User: The target is a DUF2622 domain-containing protein from Devosia chinhatensis.

Target sequence: MHRHTVRIVLYEATMPDYLTLYAEAERLGFTDVIVADDGRLYKMPPGEYDIVSPLNAFAVRELAQMAASATGRNNAVLVTEAGIRTWFNLLPLN

Starting binder: MSELEKVFEKILNAIKELKKKAKDKRAVIYAYAFALGMYRNRDNADEGYKSFKKYLKDLIKEAKDEEIKEDYKEILKELDELYEEYKKQQ

Advisor: All structures here are computed, and every verdict on binding is a prediction from a modelled interface, not a measurement.

User: Report the expected binding outcome of R26I/L36N/G37Y/Y55F relative to the starting design.

Advisor: Likely much impaired. In the starting binder, Arg26 hydrogen-bonds to the backbone of target Arg27, Leu36 lies against target Glu62, Gly37 grazes target Phe58 and Glu62, and Tyr55 rests on target Pro54. The mutant has no reliable pose. A tyrosine may not fit where glycine sat, but no single mutation can be blamed. The starting design remains the current lead.

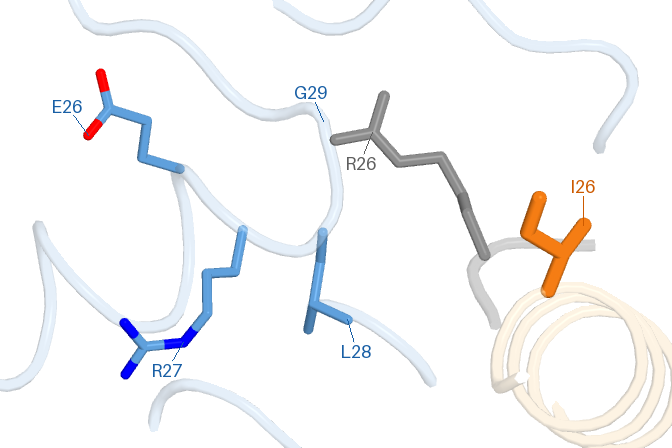
R26I overlaid on the earlier pose near target Arg27 and Leu28, with the old side chain gray, the new one orange and target residues blue. These views use one predicted model apiece and draw its polar contacts as dashes; the text follows the consensus of the predictions, so the two can differ.

User: State whether I29F/L36F/G37L/Y55M is favourable or unfavourable for binding.

Advisor: Strongly unfavourable, by prediction. Binder Ile29 normally touches target Leu28, and it grows here along with positions 36 and 37 of the same helix, while position 55 loses its ring. No dependable complex emerges, so crowding of that helix face is only an inference.

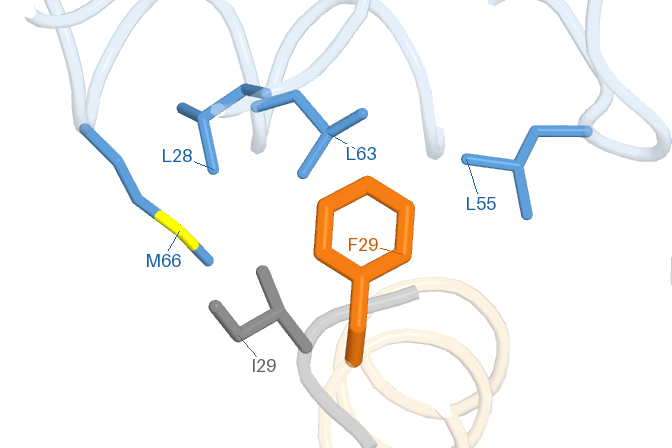
I29F overlaid on the earlier pose, with target Leu28, Leu55, Leu63 and Met66.

User: Could you help me understand the effect of R26I/Y30W/E66P on how well the binder recognises the target?

Advisor: Predicted recognition improves. Binder Ile26 trades arginine's backbone hydrogen bond for nonpolar contact with target Leu28. Trp30 keeps the tyrosine's hydrogen bond to the Leu28 backbone and its contacts with target Ser53, Pro54, Leu55 and Leu63, and its larger ring may cover this mostly nonpolar patch better. Binder Pro66, like the glutamate before it, makes no steady contact, while binder Asp43 now meets target Phe58. The three mutations share the credit and form the current lead.

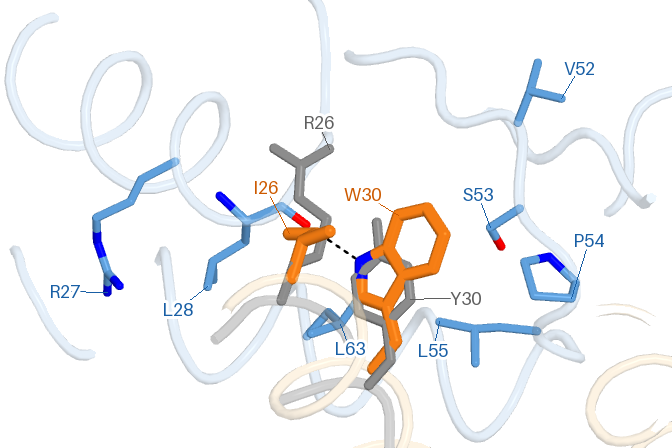
Y30W and R26I, with target Arg27, Leu28, Ser53, Pro54, Leu55 and Leu63.

User: Would I15L hurt how this binder sticks to the target?

Advisor: No, it is actually predicted to help. Position 15, in the binder's first helix, has no steady target contact as either residue, so the interface doesn't explain the gain. Leucine favours helices more than isoleucine does and might settle the fold. It joins the current lead.

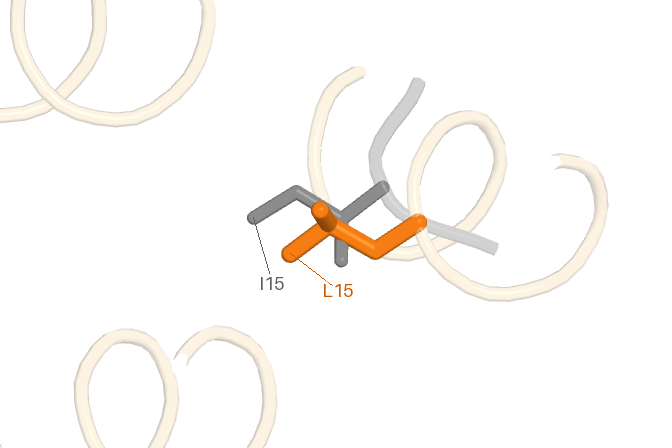
I15L, with no target residue close enough to be drawn.

User: Can I order A33V/G37Y/N41L/Y55W without worrying about losing binding?

Advisor: No, binding likely drops sharply. Binder Val33 adds target Ala59 to its Leu63 contact. Tyr37 hydrogen-bonds to target Asn56 and presses on Phe58 and Ala59, and Trp55 reaches target Met1 as well as Pro54. But binder position 41 leaves target Phe58, Ile26 slips from target Leu28 to Gly29, and binder Tyr32 and Phe34 lose target Met66 and Ala59, respectively. The added bulk seems to displace the main binding helix.

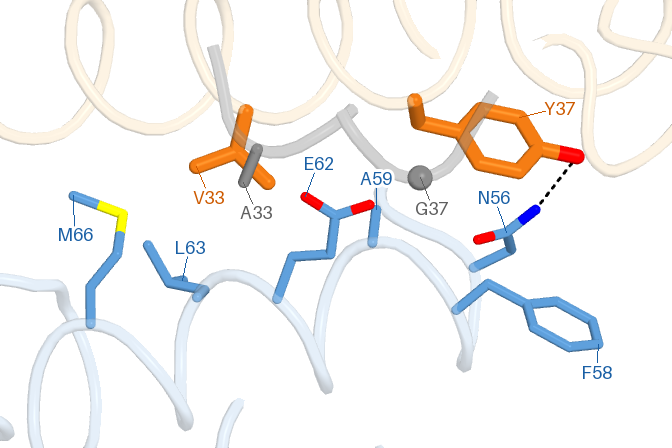
A33V and G37Y, with target Asn56, Phe58, Ala59, Glu62 and Leu63.

User: Label the N44D mutant as gain, loss, or neutral with respect to binding.

Advisor: Neutral, as modelled. This binder loop residue lies against target Phe58 either way. Asp44 adds a hydrogen bond from its backbone to target Asn56, but with no evident benefit, so the current lead keeps Asn44.

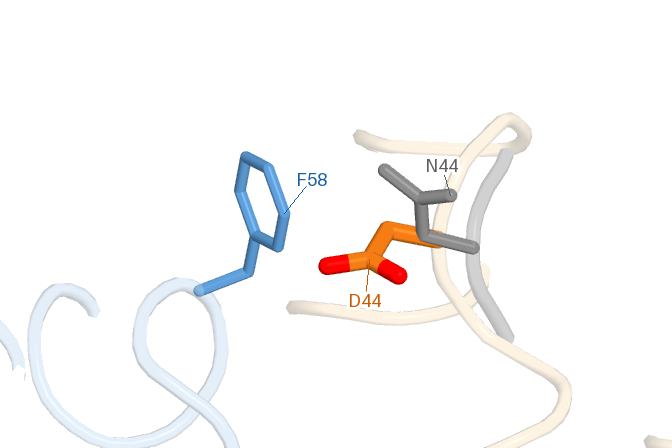
N44D beside target Phe58.

User: What is the expected outcome of E74R relative to the current lead?

Advisor: Likely comparable. The charge reverses in the binder's fourth helix, where neither side chain steadily touches the target. The current lead is unchanged.

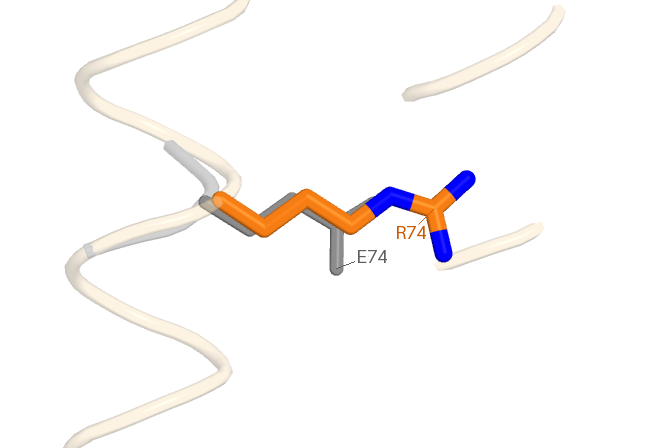
E74R, with no target residue near enough to show.

User: Is W30N/N41W/Y55M favourable or unfavourable?

Advisor: The prediction is very unfavourable. The mutant removes the binder's Trp30 and Tyr55 rings, which both cover target Pro54, and puts a bulky tryptophan where Asn41 meets target Phe58. It has no trustworthy pose. Small, polar asparagine is probably a poor substitute for Trp30's broad contact, though that mutation isn't isolated.

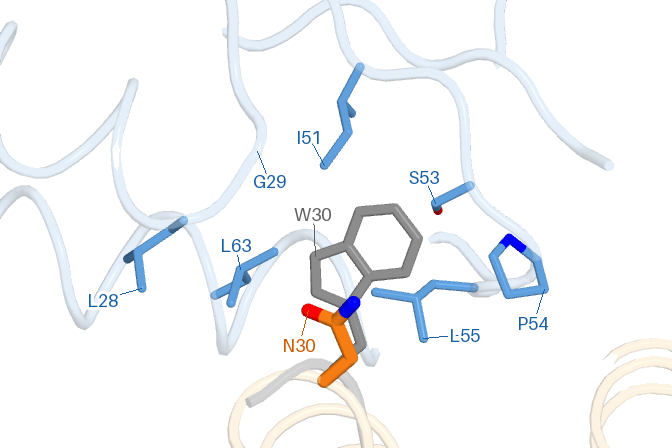
W30N overlaid on the earlier pose, with target Leu28, Ser53, Pro54, Leu55 and Leu63.

User: How does L36M affect recognition of the target?

Advisor: Recognition looks essentially the same in the model. Binder Met36 lies along target Glu62 just as leucine does, suggesting that either medium-sized nonpolar side chain can cover the glutamate's carbon stem. Leu36 stays.

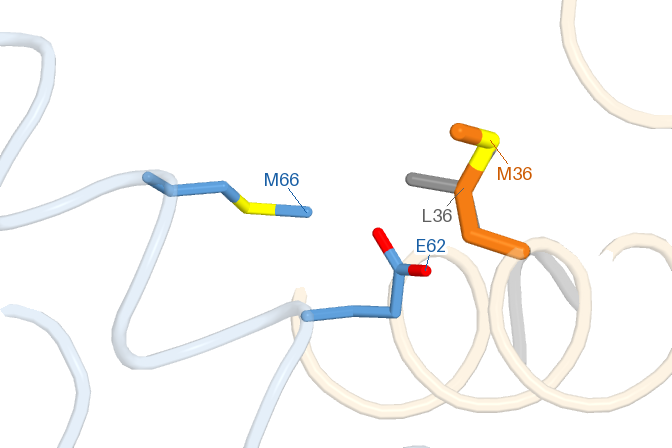
L36M, with target Glu62 and Met66.

User: Would I26N/A33M/N41R/S51M hurt binding?

Advisor: Yes, it's predicted to hurt badly. In the current lead, binder Ile26 touches target Leu28, Ala33 sits against target Leu63, Asn41 meets target Phe58, and Ser51 hydrogen-bonds to target His2 and the Pro54 backbone. The mutant yields no convincing complex. Methionine may be too long for the space at 33, but the four effects can't be separated.

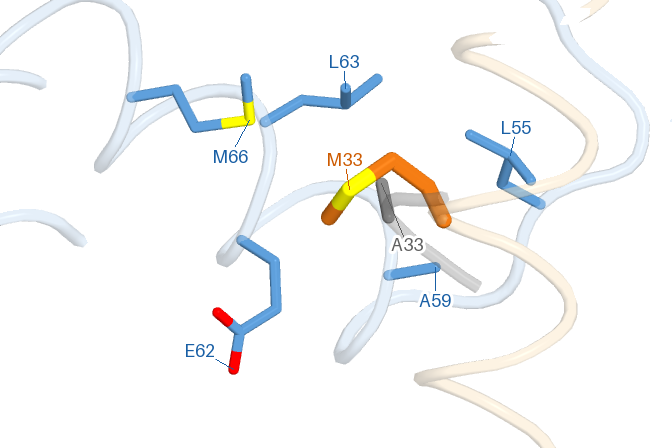
A33M, with target Leu55, Ala59, Glu62, Leu63 and Met66.

User: Can I order F34L without risking binding?

Advisor: Yes, binding is expected to improve. Binder Phe34 rests on target Ala59, whereas Leu34 only brushes target Leu55 and Ala59. Less contact doesn't account for a gain, so the cause is unclear. Leu34 enters the current lead.

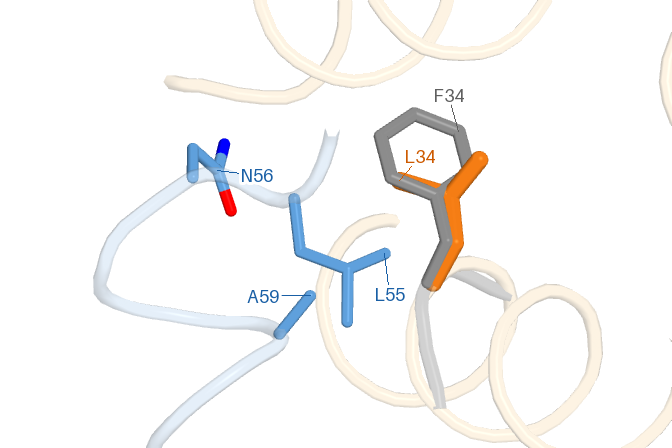
F34L, with target Leu55, Asn56 and Ala59.

User: Label V7R/L34F/N44D as gain, loss, or neutral.

Advisor: A large predicted loss. Binder position 7 stays clear of the target as valine or arginine, and Phe34 regains its contact with target Ala59. Asp44 keeps the Phe58 contact and the backbone hydrogen bond to target Asn56 that Asn44 makes in the current lead. The mutant undoes the preceding gain, but nothing in these contacts explains so steep a fall.

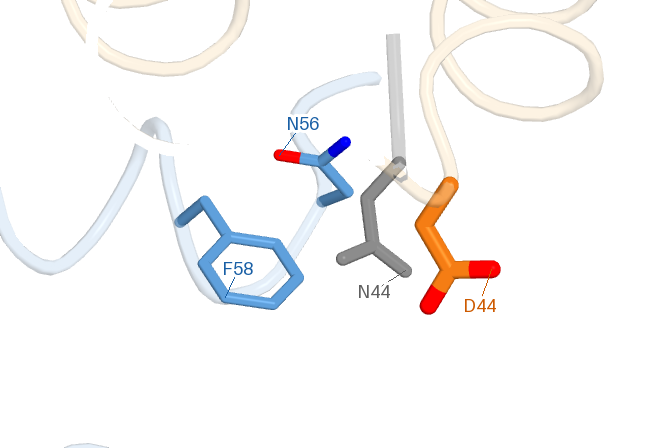
N44D, with target Asn56 and Phe58.

User: Report the expected outcome of E47S.

Advisor: Likely comparable to the current lead. Glu47, in the binder's third helix, hydrogen-bonds to target His2, while the shorter serine just skims target Asn56. That bond appears dispensable, though with nothing gained, Glu47 stays.

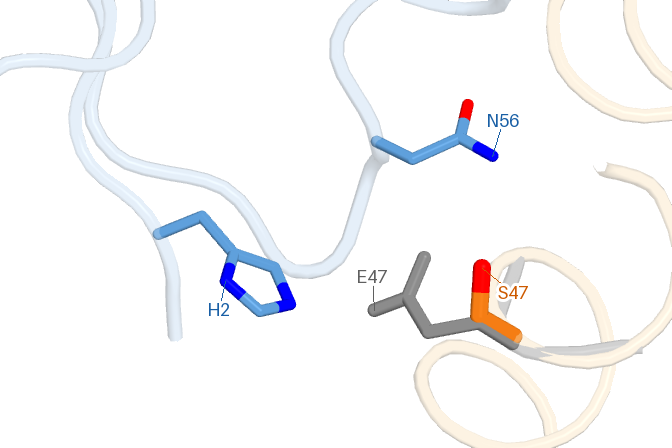
E47S, with target His2 and Asn56.

User: State whether I29T is favourable or unfavourable.

Advisor: Neither; the prediction looks neutral. Binder Thr29 keeps isoleucine's contact with target Leu28. Both side chains branch close to the backbone, and threonine's methyl group may be enough here. The current lead retains Ile29.

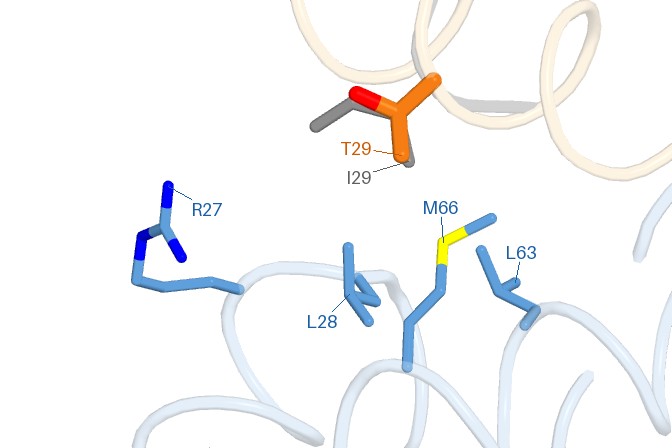
I29T, with target Arg27, Leu28, Leu63 and Met66.

User: I wonder what S51A does to recognition.

Advisor: Modelled recognition is about the same. Without the hydroxyl, binder position 51 loses its hydrogen bonds to target His2 and the Pro54 backbone, and barely reaches either residue. Such bonds may do little more than replace bonds to water. Ser51 is kept.

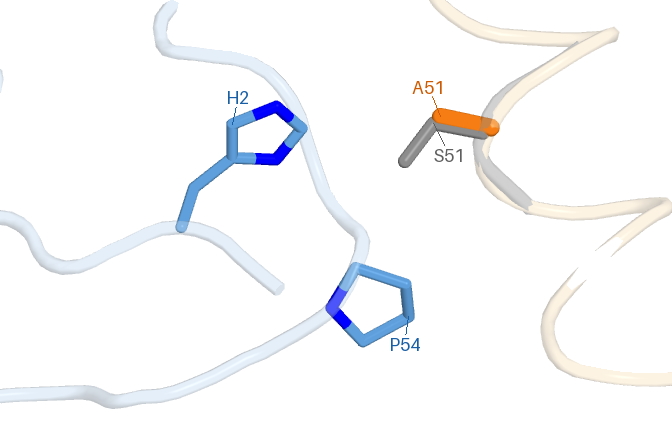
S51A, with target His2 and Pro54.

User: Would V7R/L34F/R40K/E74R hurt how the binder sticks?

Advisor: No, the prediction is that it helps. Binder Phe34 now lies against both target Leu55 and Ala59, and Lys40 preserves arginine's contact and salt bridge with target Glu62. Arg7 and Arg74, like the residues they replace, make no steady contact.

Elsewhere, binder Ile26 shifts from target Leu28 to Arg27, Ala33 gains target Ala59, and Glu47 settles against target Asn56. Binder Asn41 and Asn44 lose hydrogen bonds to target Arg61 and Asn56, respectively. V7R and L34F fare very poorly alongside N44D, so their effect seems to depend on context, and no one mutation earns the credit. All four pass into the current lead.

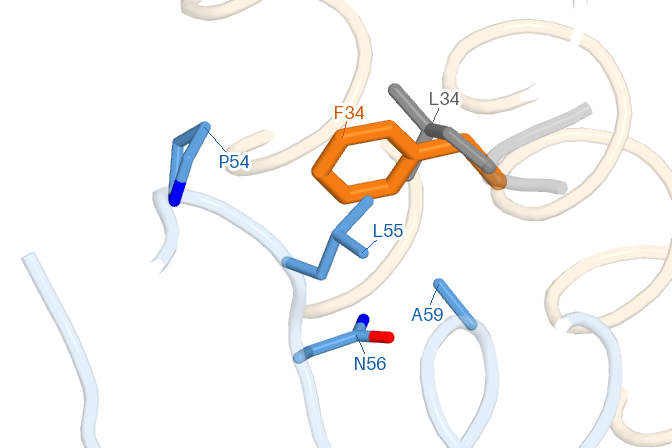
L34F, with target Pro54, Leu55, Asn56 and Ala59.

User: Can I order W30Y/L36N/N41M without worrying about binding?

Advisor: No, expect a steep drop. Binder Tyr30 keeps the hydrogen bond to the target's Leu28 backbone and touches Leu28, Leu55 and Leu63, but lets go of Ser53 and Pro54. Asn36 adds a hydrogen bond to target Glu62, and Met41 reaches target Asn56 as well as Phe58. Meanwhile, binder Phe34 slides from target Ala59 to Pro54, Lys40 no longer lies against target Glu62, and Glu47 loses its hydrogen bond to target Asn56. The helix apparently reseats in a way the new contacts can't compensate for.

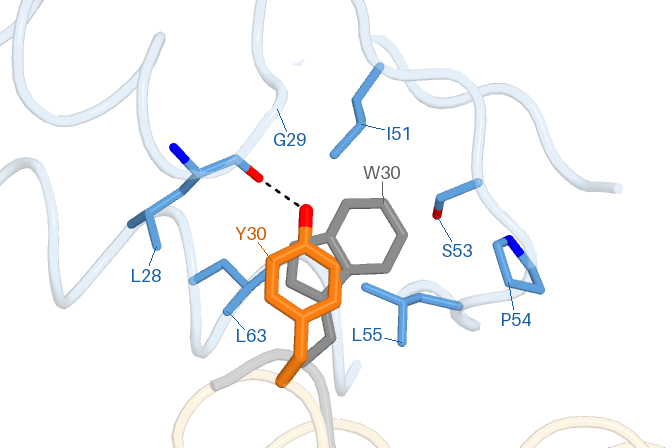
W30Y, with target Leu28, Ser53, Pro54, Leu55 and Leu63.

User: Is G37V a gain, a loss, or neutral?

Advisor: A large loss, by prediction. Binder Gly37 only grazes target Phe58, Arg61 and Glu62, while valine presses on Phe58 and Ala59. Binder Trp30 then loses target Leu63 and picks up Ile51, Ala33 loses target Ala59, and Ile26 loses target Arg27. This lone mutation suggests that a side chain here wedges the helices apart, which fits the poor showing of the mutants carrying Tyr37 or Leu37.

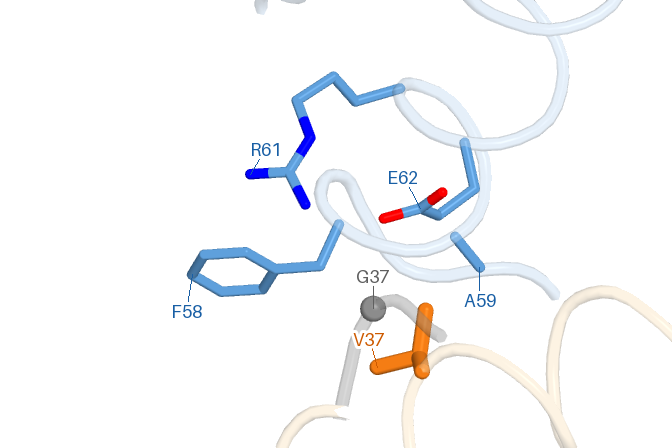
G37V, with target Phe58, Ala59, Arg61 and Glu62.

User: Report the expected outcome of E47I relative to the current lead.

Advisor: Likely impaired. Binder Glu47 lies against target Asn56 and hydrogen-bonds to it, whereas isoleucine gives up both and touches target Phe58. Since serine is tolerated in an earlier lead, the position may prefer a polar residue without needing glutamate itself. Glu47 stays.

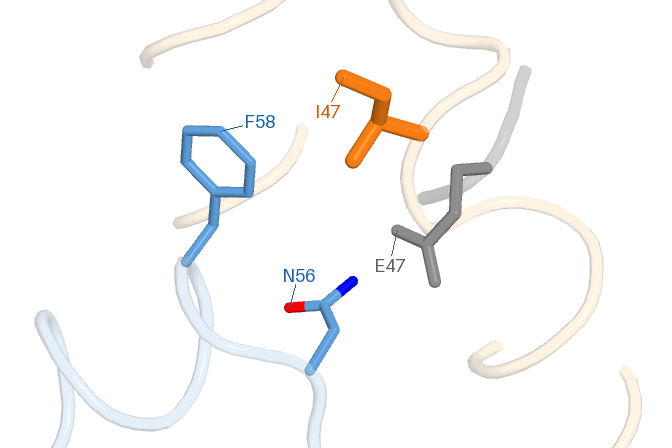
E47I, with target Asn56 and Phe58.

User: Which design comes out best overall?

Advisor: The one carrying V7R/I15L/R26I/Y30W/R40K/E66P/E74R, with position 34 back at its original phenylalanine. It is predicted to bind far better than the starting design, and its interface is modelled with confidence.

Its sequence is: MSELEKRFEKILNALKELKKKAKDKIAVIWAYAFALGMYKNRDNADEGYKSFKKYLKDLIKEAKDPEIKEDYKRILKELDELYEEYKKQQ

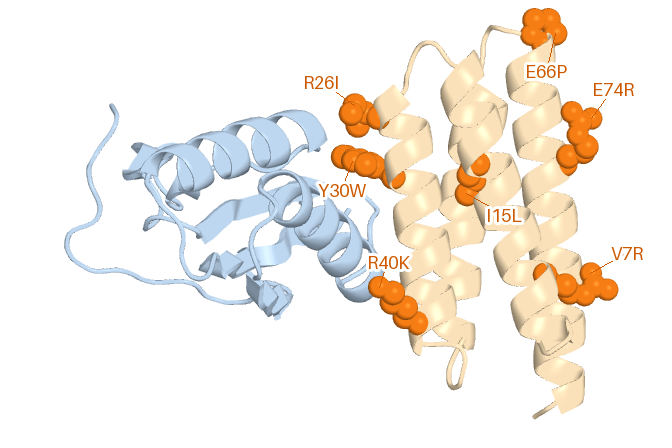
The whole final complex, with the target pale blue, the binder pale orange and side chains that differ from the start as orange spheres.

User: What does this target want from a binder?

Advisor: The predictions favour a closely seated second helix, with a large aromatic at binder position 30. Tryptophan there hydrogen-bonds to the target's Leu28 backbone and spans Ser53, Pro54, Leu55 and Leu63. Around it, binder Ile26 and Ile29 cover target Arg27 and Leu28, Tyr32 meets target Met66, and small Ala33 fits against target Ala59 and Leu63. Threonine also serves at 29. Position 34 suits a nonpolar residue facing target Leu55 and Ala59, with leucine or phenylalanine preferred according to context.

Target Glu62 is matched by leucine or methionine at binder position 36 and a positive side chain at 40. Binder Asn41 meets target Phe58, a polar residue is favoured at 47 near target Asn56, and Tyr55 covers target Pro54. The hydrogen bonds of binder Ser51 look optional.

The clearest thing to avoid is replacing binder Gly37. Enlarging Ala33, shrinking Trp30, or replacing Asn41 or Tyr55 also accompanies large predicted losses, though only in combination with other mutations. Overall, the predictions favour keeping the helix close to the target over adding contacts with extra bulk.